The target is a nucleotidyltransferase family protein from Campylobacter sputorum.

Target sequence: MLTKDDILKYLSEIKPLLQKDGIKEIGLFESYAIGEEETNSDVDLVVFTEKEFLDRLKGIDCILYFENLREKISKDLNKPVDLVKVFQKKN

Starting nanobody, numbered sequentially along its chain: QVKLEESGGGLVQAGGSLRLSCAASERTINSEAVAWFRQAPGAEREFVAVIFSYRGRTYYADSVKGRFTISRDNAKVTVYLQMNNLKREDTAVYFCAVVLSLGPLTLPESYAYWGQGTQVTVSS

The predicted pose of the binder on its target:
């Protein structure tokens, strides 16, 4: 059974690749983060991005980057994955 | 290994339509993101469209948006590219490919398991 620790280890392994692309942090939240997961639970991830790097991914490339990331993580973990994107900016 | 085969290319007059097919010979591609690229003579391979396995989301290059539709059958063994209102600039060899890695999906380097391609020629 996939555990919180398994997910966190995986995220630490891919984080350097993500940081090269402009992802500042990636984290776990909801059921897995609080230990309430069930066998069929989705893996809920949040990504924090540098706005400047995503601005450089003009048009379709930004959208495709995150869709591809979701596909990769879902396949690697053998679980459905939801990604929530948070852009770092001042209001 | 996944082996891809494109089919459905041919000669068509401008304004016409063609439907391309992409299939894997040994296994289903239903768990894979699949893209179409095209290459005109002397040009780099150009991203055309992609379909993802999760939720079946689709995305298109601006040059084909509204004219081309990428789709997948319910058995998820074949990916299609429906090309309508074809123009002379659509003339190219069309390739399908499976996403390999993280990275920009408009670049061929992000893909593995390419087919040999199918020629589409649009006459005026």

The structures and binding effects described here all come from computation, and none has been measured.

What happens if the binder's Phe52 is swapped to Pro? This CDR2 residue rests against Leu64, Glu67, Asn68 and Glu71 on a target helix.

Prediction: The swap is predicted to be severely damaging, and the candidate has no reliable placement on the target. Proline probably cannot cover the surface the aromatic ring did, and it may also distort the loop.

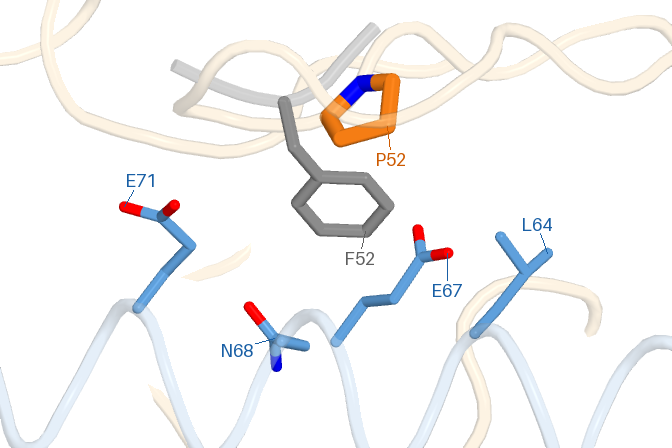
Phe52 to Pro beside the target's Leu64, Glu67, Asn68 and Glu71, with the old side chain gray, the new one orange and target residues blue. Here and below, any dashes link polar atoms that lie close in one sampled model; the text goes by what most predictions agree on, which may be fewer bonds.

How does the binder fare with Ser31 to Asp and Thr106 to Ser? Ser31, in CDR1, grazes the target's Glu71 and Lys75. Thr106, in CDR3, leans on the target's Asp61 and hydrogen-bonds to it.

Prediction: The pair is predicted to be tolerated, without a gain, and is not kept. Asp31 makes a backbone hydrogen bond to Lys75 and Ser106 still bonds to Asp61, but the snug fit against Asp61 goes, as does the binder's Val50 packing with the target's Leu64. Gains and losses may cancel.

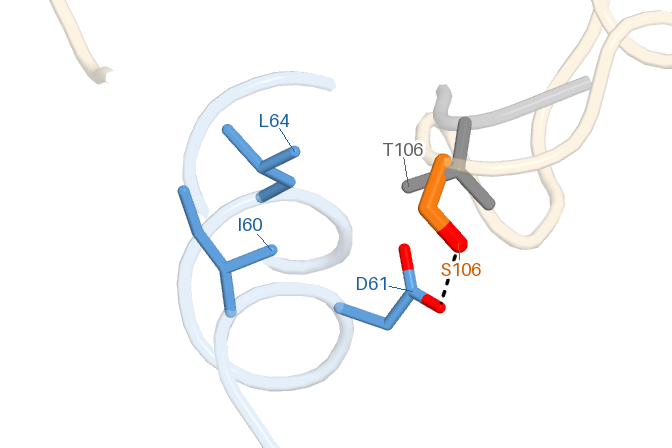
Thr106 to Ser near the target's Ile60, Asp61 and Leu64.

What about Gly103 to Ser? This CDR3 glycine only brushes the target's Asn68.

Prediction: Predicted binding is far weaker, with no dependable bound arrangement. So light a contact does not explain this. The loop may need a backbone shape that glycine adopts most easily.

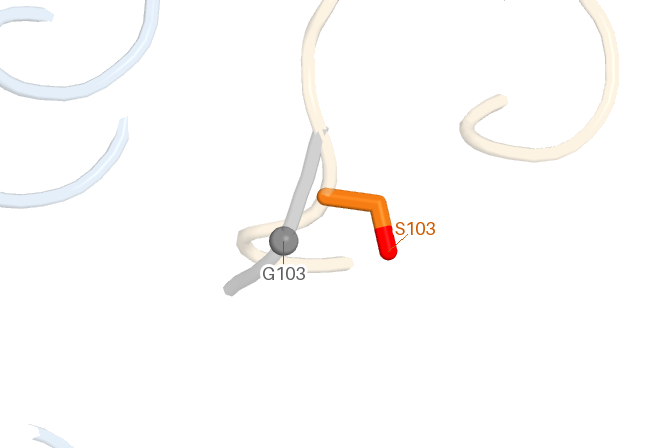
Gly103 to Ser, with no target residue near enough to draw.

What does Ser31 to Asp do alone? The binder's serine lies at the fringe of the target's Glu71 and Lys75.

Prediction: Predicted affinity is higher, making this the best design so far. The contacts do not show why: Asp31 remains at the fringe, and the binder's Tyr59 loses its hold on the target's Ile60. Loose attraction to Lys75 is one possibility.

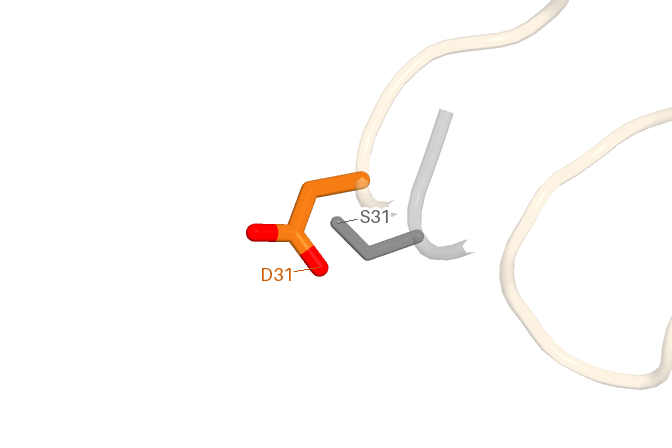
Ser31 to Asp, with no target residue close enough to appear.

What follows from combining Val50 to Ile, Ser53 to Gly, Arg55 to Leu and Pro104 to Ile? In CDR2, Val50 skims the target's Leu64, and Ser53 hydrogen-bonds to its Glu71. Arg55 forms a salt bridge with the target's Asp82 but sits near its positive Arg70. In CDR3, Pro104 hardly reaches the target's Leu57 and Asp61.

Prediction: The set is predicted to be advantageous, and all four swaps carry forward. Leu55 lies against Arg70 and Glu71 and bonds to Glu71 through its backbone, as Gly53 also does. Ile104 settles onto Leu57 and Asp61, Ile50 stays marginal, and the binder's Thr106 loses a backbone bond to Asp61. Less repulsion and more packing plausibly outweigh the lost salt bridge, though no single swap can be credited.

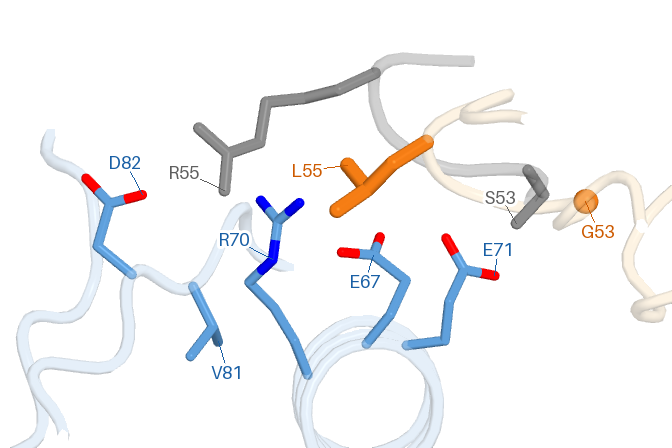
Arg55 to Leu and Ser53 to Gly near the target's Glu67, Arg70, Glu71 and Asp82.

Where do Asp31 to Ser and Tyr54 to Leu lead? The binder's Asp31 now has a backbone hydrogen bond to the target's Lys75. Tyr54 has one to the target's Glu71 and rests on its Ser74 and Lys75.

Prediction: Predicted binding is stronger, and this candidate becomes the best design so far. Both backbone bonds survive. Leu54 nestles against Glu71 and Lys75, while the binder's Tyr59 eases off the target's Glu67. Leucine may suit the hydrocarbon stems of those charged side chains, but the two swaps are not separated here.

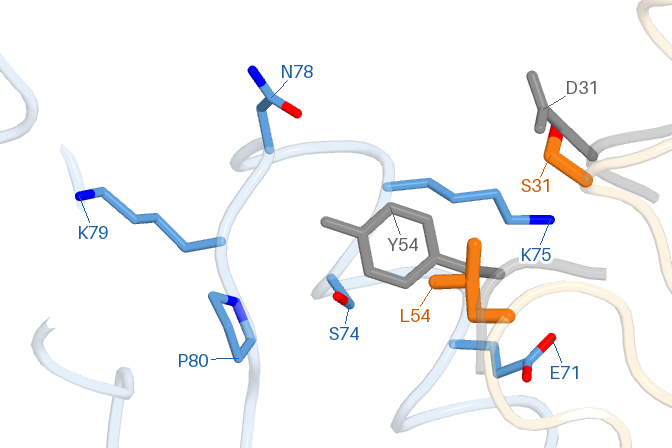
Tyr54 to Leu and Asp31 to Ser near the target's Glu71, Ser74 and Lys75.

Does Leu54 to Ile make a difference? The leucine contacts the target's Glu71 and Lys75, with a backbone bond to Glu71.

Prediction: Predicted affinity is about the same, so Leu54 stays. Isoleucine makes the same contacts, suggesting that either branching pattern fits. Elsewhere in the binder, Tyr59 regains the target's Glu67 and Ser31 loses its bond to Lys75.

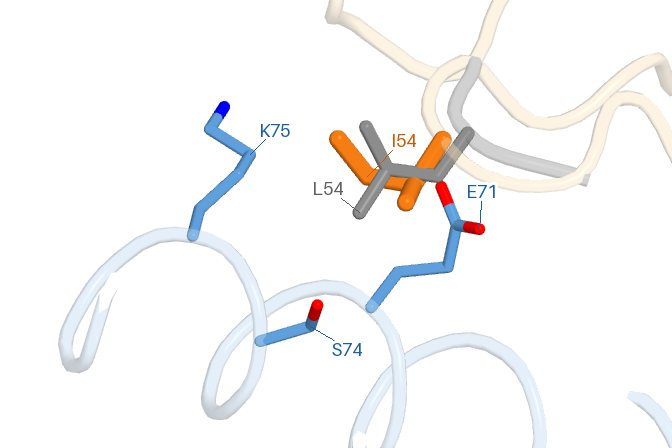
Leu54 to Ile beside the target's Glu71, Ser74 and Lys75.

What if Gly53 to Arg is paired with Tyr59 to Phe? Gly53 bonds to the target's Glu71 through its backbone, and Tyr59 covers the target's Ile63 and Leu64.

Prediction: The pair is predicted to be damaging. Phe59 keeps its partners and adds Glu67. Arg53 adds a bond to the Glu71 backbone but presses against the target's Lys75, which the binder's Leu54 no longer covers. Crowding two positive charges is a likely cost, though the missing tyrosine hydroxyl could also matter.

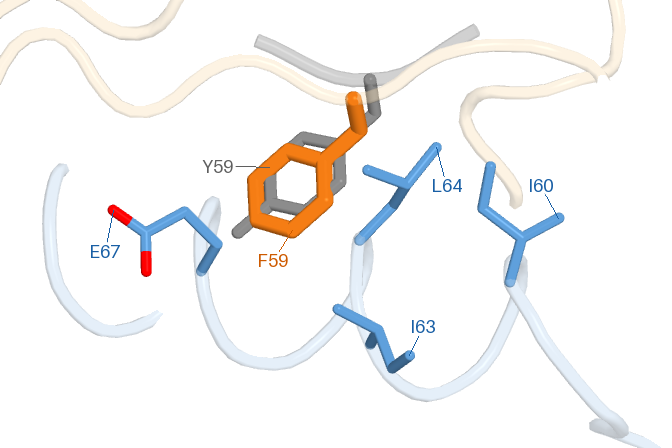
Tyr59 to Phe with the target's Ile60, Ile63, Leu64 and Glu67.

How does CDR2 respond to Phe52 to Ser, Leu54 to Val, Leu55 to Glu and Tyr59 to Phe? Phe52 spans the target's Leu64, Glu67, Asn68 and Glu71. The leucines bond to its Glu71 and lie along Arg70, Glu71 and Lys75, while Tyr59 meets its Ile63 and Leu64.

Prediction: Predicted affinity is much lower, and the complex cannot be modelled with confidence. Losing the Phe52 ring is a natural suspect, but any of the four swaps may contribute.

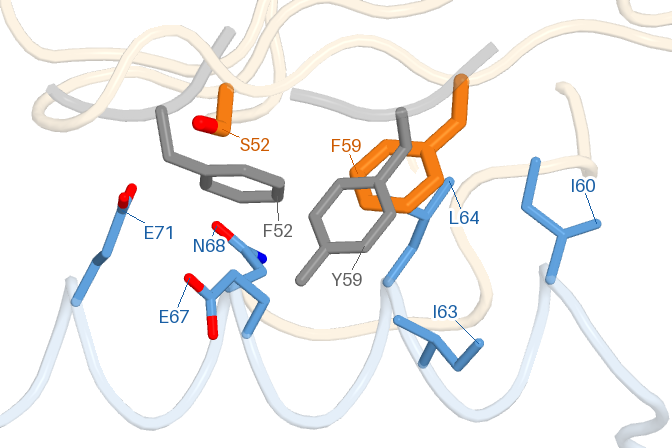
Tyr59 to Phe and Phe52 to Ser near the target's Ile63, Leu64, Glu67, Asn68 and Glu71.

What does Ser31 to Asp do in the present design? The serine's backbone hydrogen-bonds to the target's Lys75.

Prediction: Predicted binding is essentially unchanged, and Ser31 remains. Aspartate makes the same bond, so its earlier benefit seems to depend on the surrounding sequence. This also points to Leu54 as the source of the gain when positions 31 and 54 changed together.

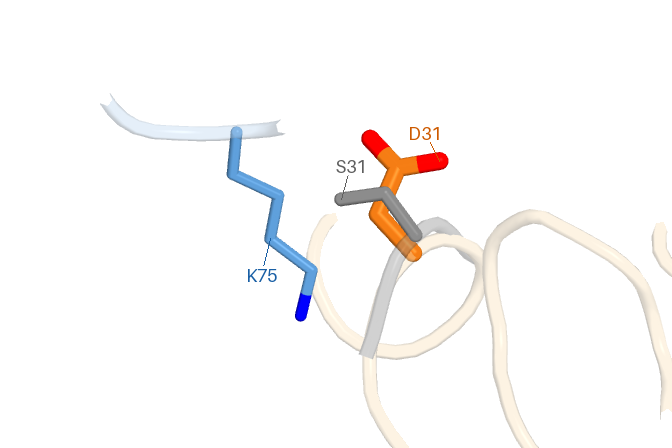
Ser31 to Asp next to the target's Lys75.

And Ser31 to Tyr? The starting point is again the backbone bond to the target's Lys75.

Prediction: Tyrosine is predicted to be tolerated but brings no advantage, so it is not adopted. The bond persists, probably because a backbone contact asks little of the side chain.

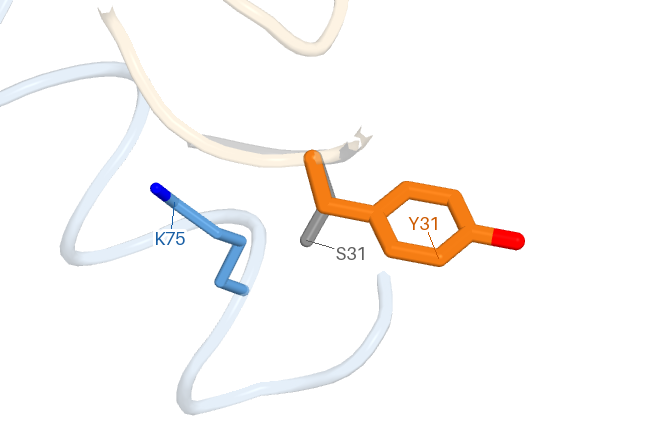
Ser31 to Tyr next to the target's Lys75.

What comes of Phe52 to Pro, Leu55 to Arg, Gly56 to Thr and Thr106 to His? Phe52 sits over the target helix from Leu64 to Glu71, and Leu55 meets the target's Arg70 and Glu71. Gly56 grazes that Glu71, and Thr106 bonds to the target's Asp61.

Prediction: This combination is predicted to be heavily damaging and yields no trustworthy docking. Pro52 did the same alone and may be sufficient cause. Arg55 would also put a positive charge back near Arg70.

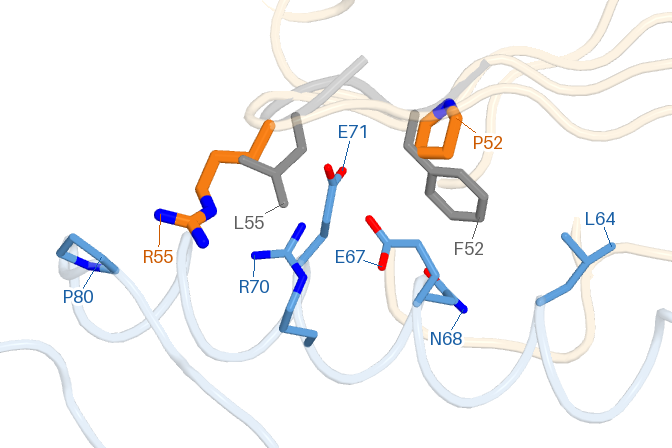
Leu55 to Arg and Phe52 to Pro, overlaid on the earlier design's pose near the target's Leu64, Glu67, Asn68, Arg70 and Glu71.

What about an all-hydrophobic set: Phe52 to Ile, Leu55 to Ile, Val99 to Ile and Leu105 to Met? Phe52 and Leu55 line the target helix between Leu64 and Glu71. In CDR3, Val99 brushes the target's Asn68, and Leu105 rests on its Leu64 and Asn68.

Prediction: Predicted binding is much weaker, with no convincing placement. Hydrophobicity alone appears insufficient. The flat shape of Phe52 may be what counts, although this candidate cannot single it out.

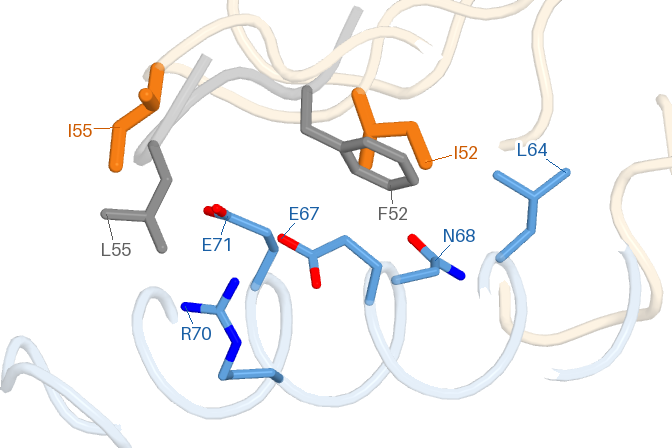
Phe52 to Ile and Leu55 to Ile by the target's Leu64, Glu67, Asn68, Arg70 and Glu71.

How do Ile50 to Glu and Leu55 to Val play out? Ile50 lightly touches the target's Leu64. Leu55 lies against the target's Arg70 and bonds to Glu71 through its backbone.

Prediction: Predicted affinity falls sharply, and the binding geometry is unresolved. Glu50 may bring a charge to a hydrophobic patch, and the shorter Val55 may fit Arg70 poorly. Either could be responsible.

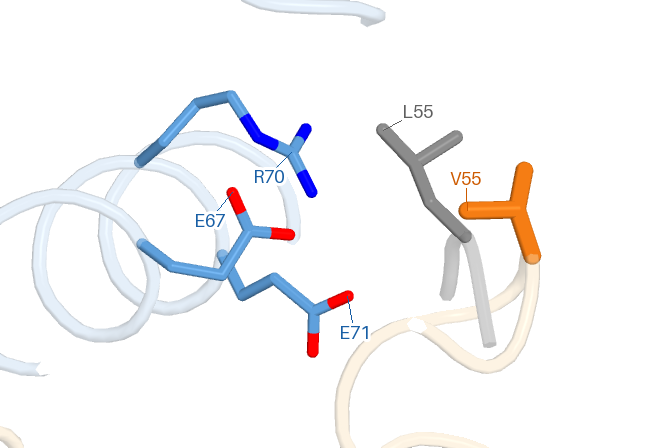
Leu55 to Val, overlaid on the earlier design's pose near the target's Glu67, Arg70 and Glu71.

What is the effect of Leu100 to Pro? This CDR3 leucine has no consistent contact with the target.

Prediction: The swap is predicted to be neutral and is left behind. Proline makes no lasting contact either, and the loop seems to accommodate its rigidity here.

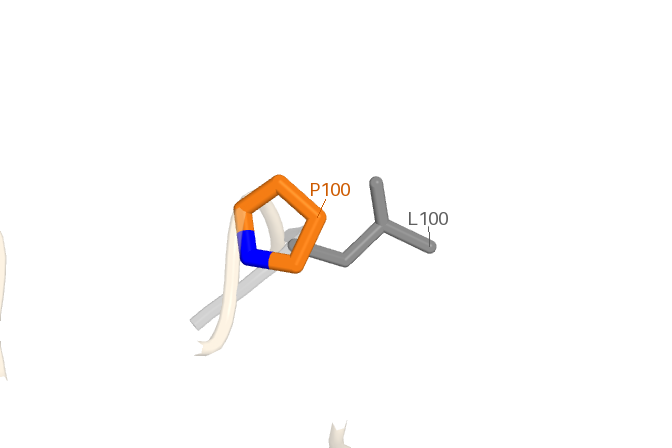
Leu100 to Pro, with no target residue within drawing range.

What happens with Leu54 to Ile plus Ser101 to Gly? Leu54 engages the target's Glu71 and Lys75, and the backbone of Ser101 hydrogen-bonds to the target's Asn68.

Prediction: Both are predicted to be tolerated, leaving the best design so far unchanged. Their contacts hold, and the binder's Tyr59 picks up the target's Glu67. Glycine can presumably stand in because the bond to Asn68 needs only backbone atoms.

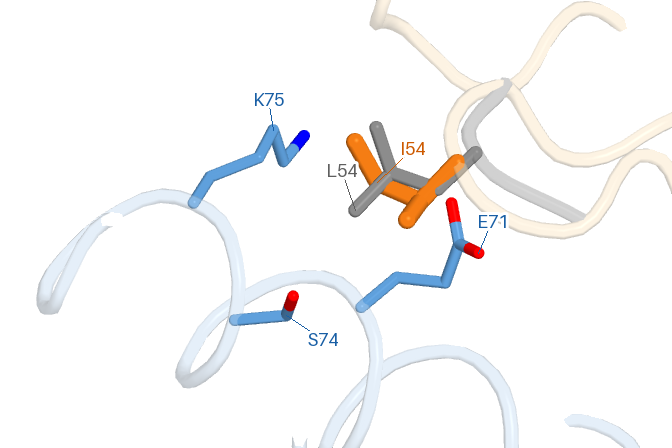
Leu54 to Ile alongside the target's Glu71, Ser74 and Lys75.

What do Glu32 to Lys and Gly103 to Leu bring? Glu32, in CDR1, forms a salt bridge with the target's Lys75. Gly103 now skims the target's Asp21 and Tyr65.

Prediction: Predicted binding is weaker. The salt bridge disappears and Lys32 scarcely meets Lys75. Leu103 reaches Asp21, but the binder's Leu102 loses the target's Leu69. Charge reversal and a disturbed CDR3 are both plausible causes.

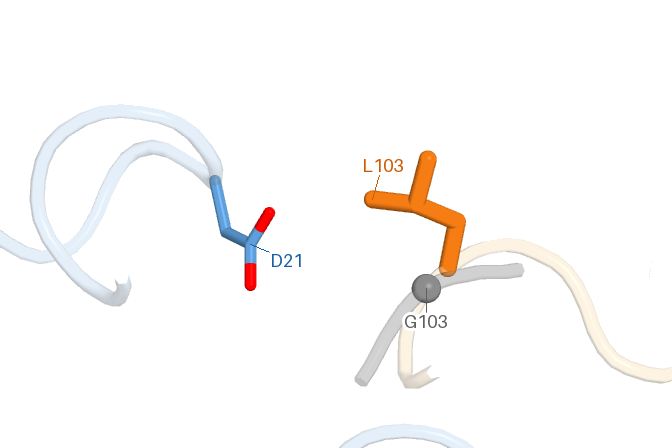
Gly103 to Leu beside the target's Asp21.

How does the binder take Tyr59 to His with Leu105 to Val? Tyr59 covers the target's Ile63 and Leu64, and Leu105 its Leu64 and Asn68.

Prediction: These swaps are predicted to be strongly damaging. His59 loses Ile63, while Val105 keeps both partners. Two smaller side chains may leave Leu64 poorly buried, though the modest contact change does not fully explain so large a drop.

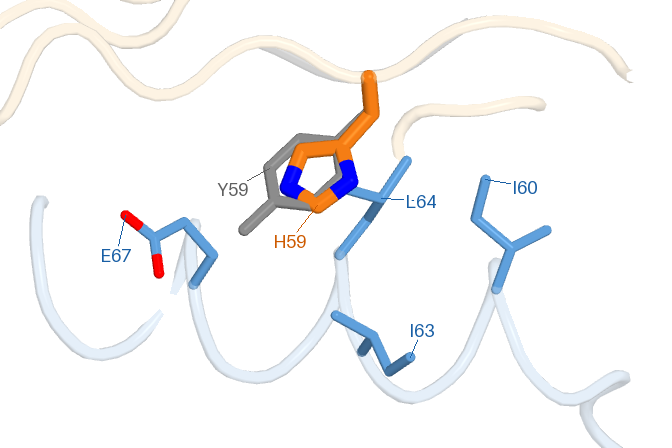
Tyr59 to His with the target's Ile60, Ile63, Leu64 and Glu67.

The best design overall carries Val50 to Ile, Ser53 to Gly, Tyr54 to Leu, Arg55 to Leu and Pro104 to Ile, with position 31 back at serine. Its predicted binding is far stronger than the starting nanobody's, and its modelled interface is moderately confident.

Final sequence: QVKLEESGGGLVQAGGSLRLSCAASERTINSEAVAWFRQAPGAEREFVAIIFGLLGRTYYADSVKGRFTISRDNAKVTVYLQMNNLKREDTAVYFCAVVLSLGILTLPESYAYWGQGTQVTVSS

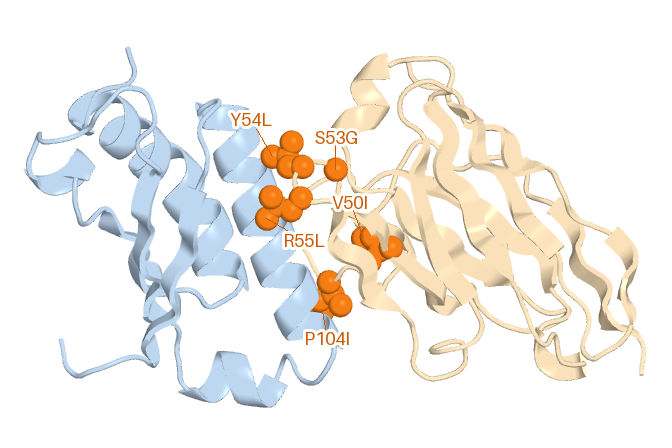
The final complex, with the target pale blue, the binder pale orange and side chains that differ from the start as orange spheres.

What does this target want? The predictions favor a binder that covers the helix from the target's Ile63 to Lys75. Binder residues Phe47, Phe52, Tyr59 and Leu105 surround the target's Leu64, and every candidate lacking Phe52 fares far worse. Aliphatic side chains are favored along the target's charged stems: leucine or isoleucine at binder position 54, and leucine at 55. In CDR3, Leu102 covers the target's Asn68, Leu69 and Lys72, while Ile104 reaches its Leu57 and Asp61.

The favored polar contacts pair binder Glu32 with target Lys75, binder Arg57 with target Glu67, and binder Thr106 with target Asp61. The backbone of binder positions 53 to 55 holds the target's Glu71. Binder positions 31, 100 and 101 accept the alternatives tried, while 103 does best as glycine.

The predictions disfavor replacing Phe52 or Gly103. With less certainty, since these swaps came in groups, they also argue against new positive charges near the target's Arg70 and Lys75, a charge at binder position 50, and shrinking the side chains around the target's Leu64.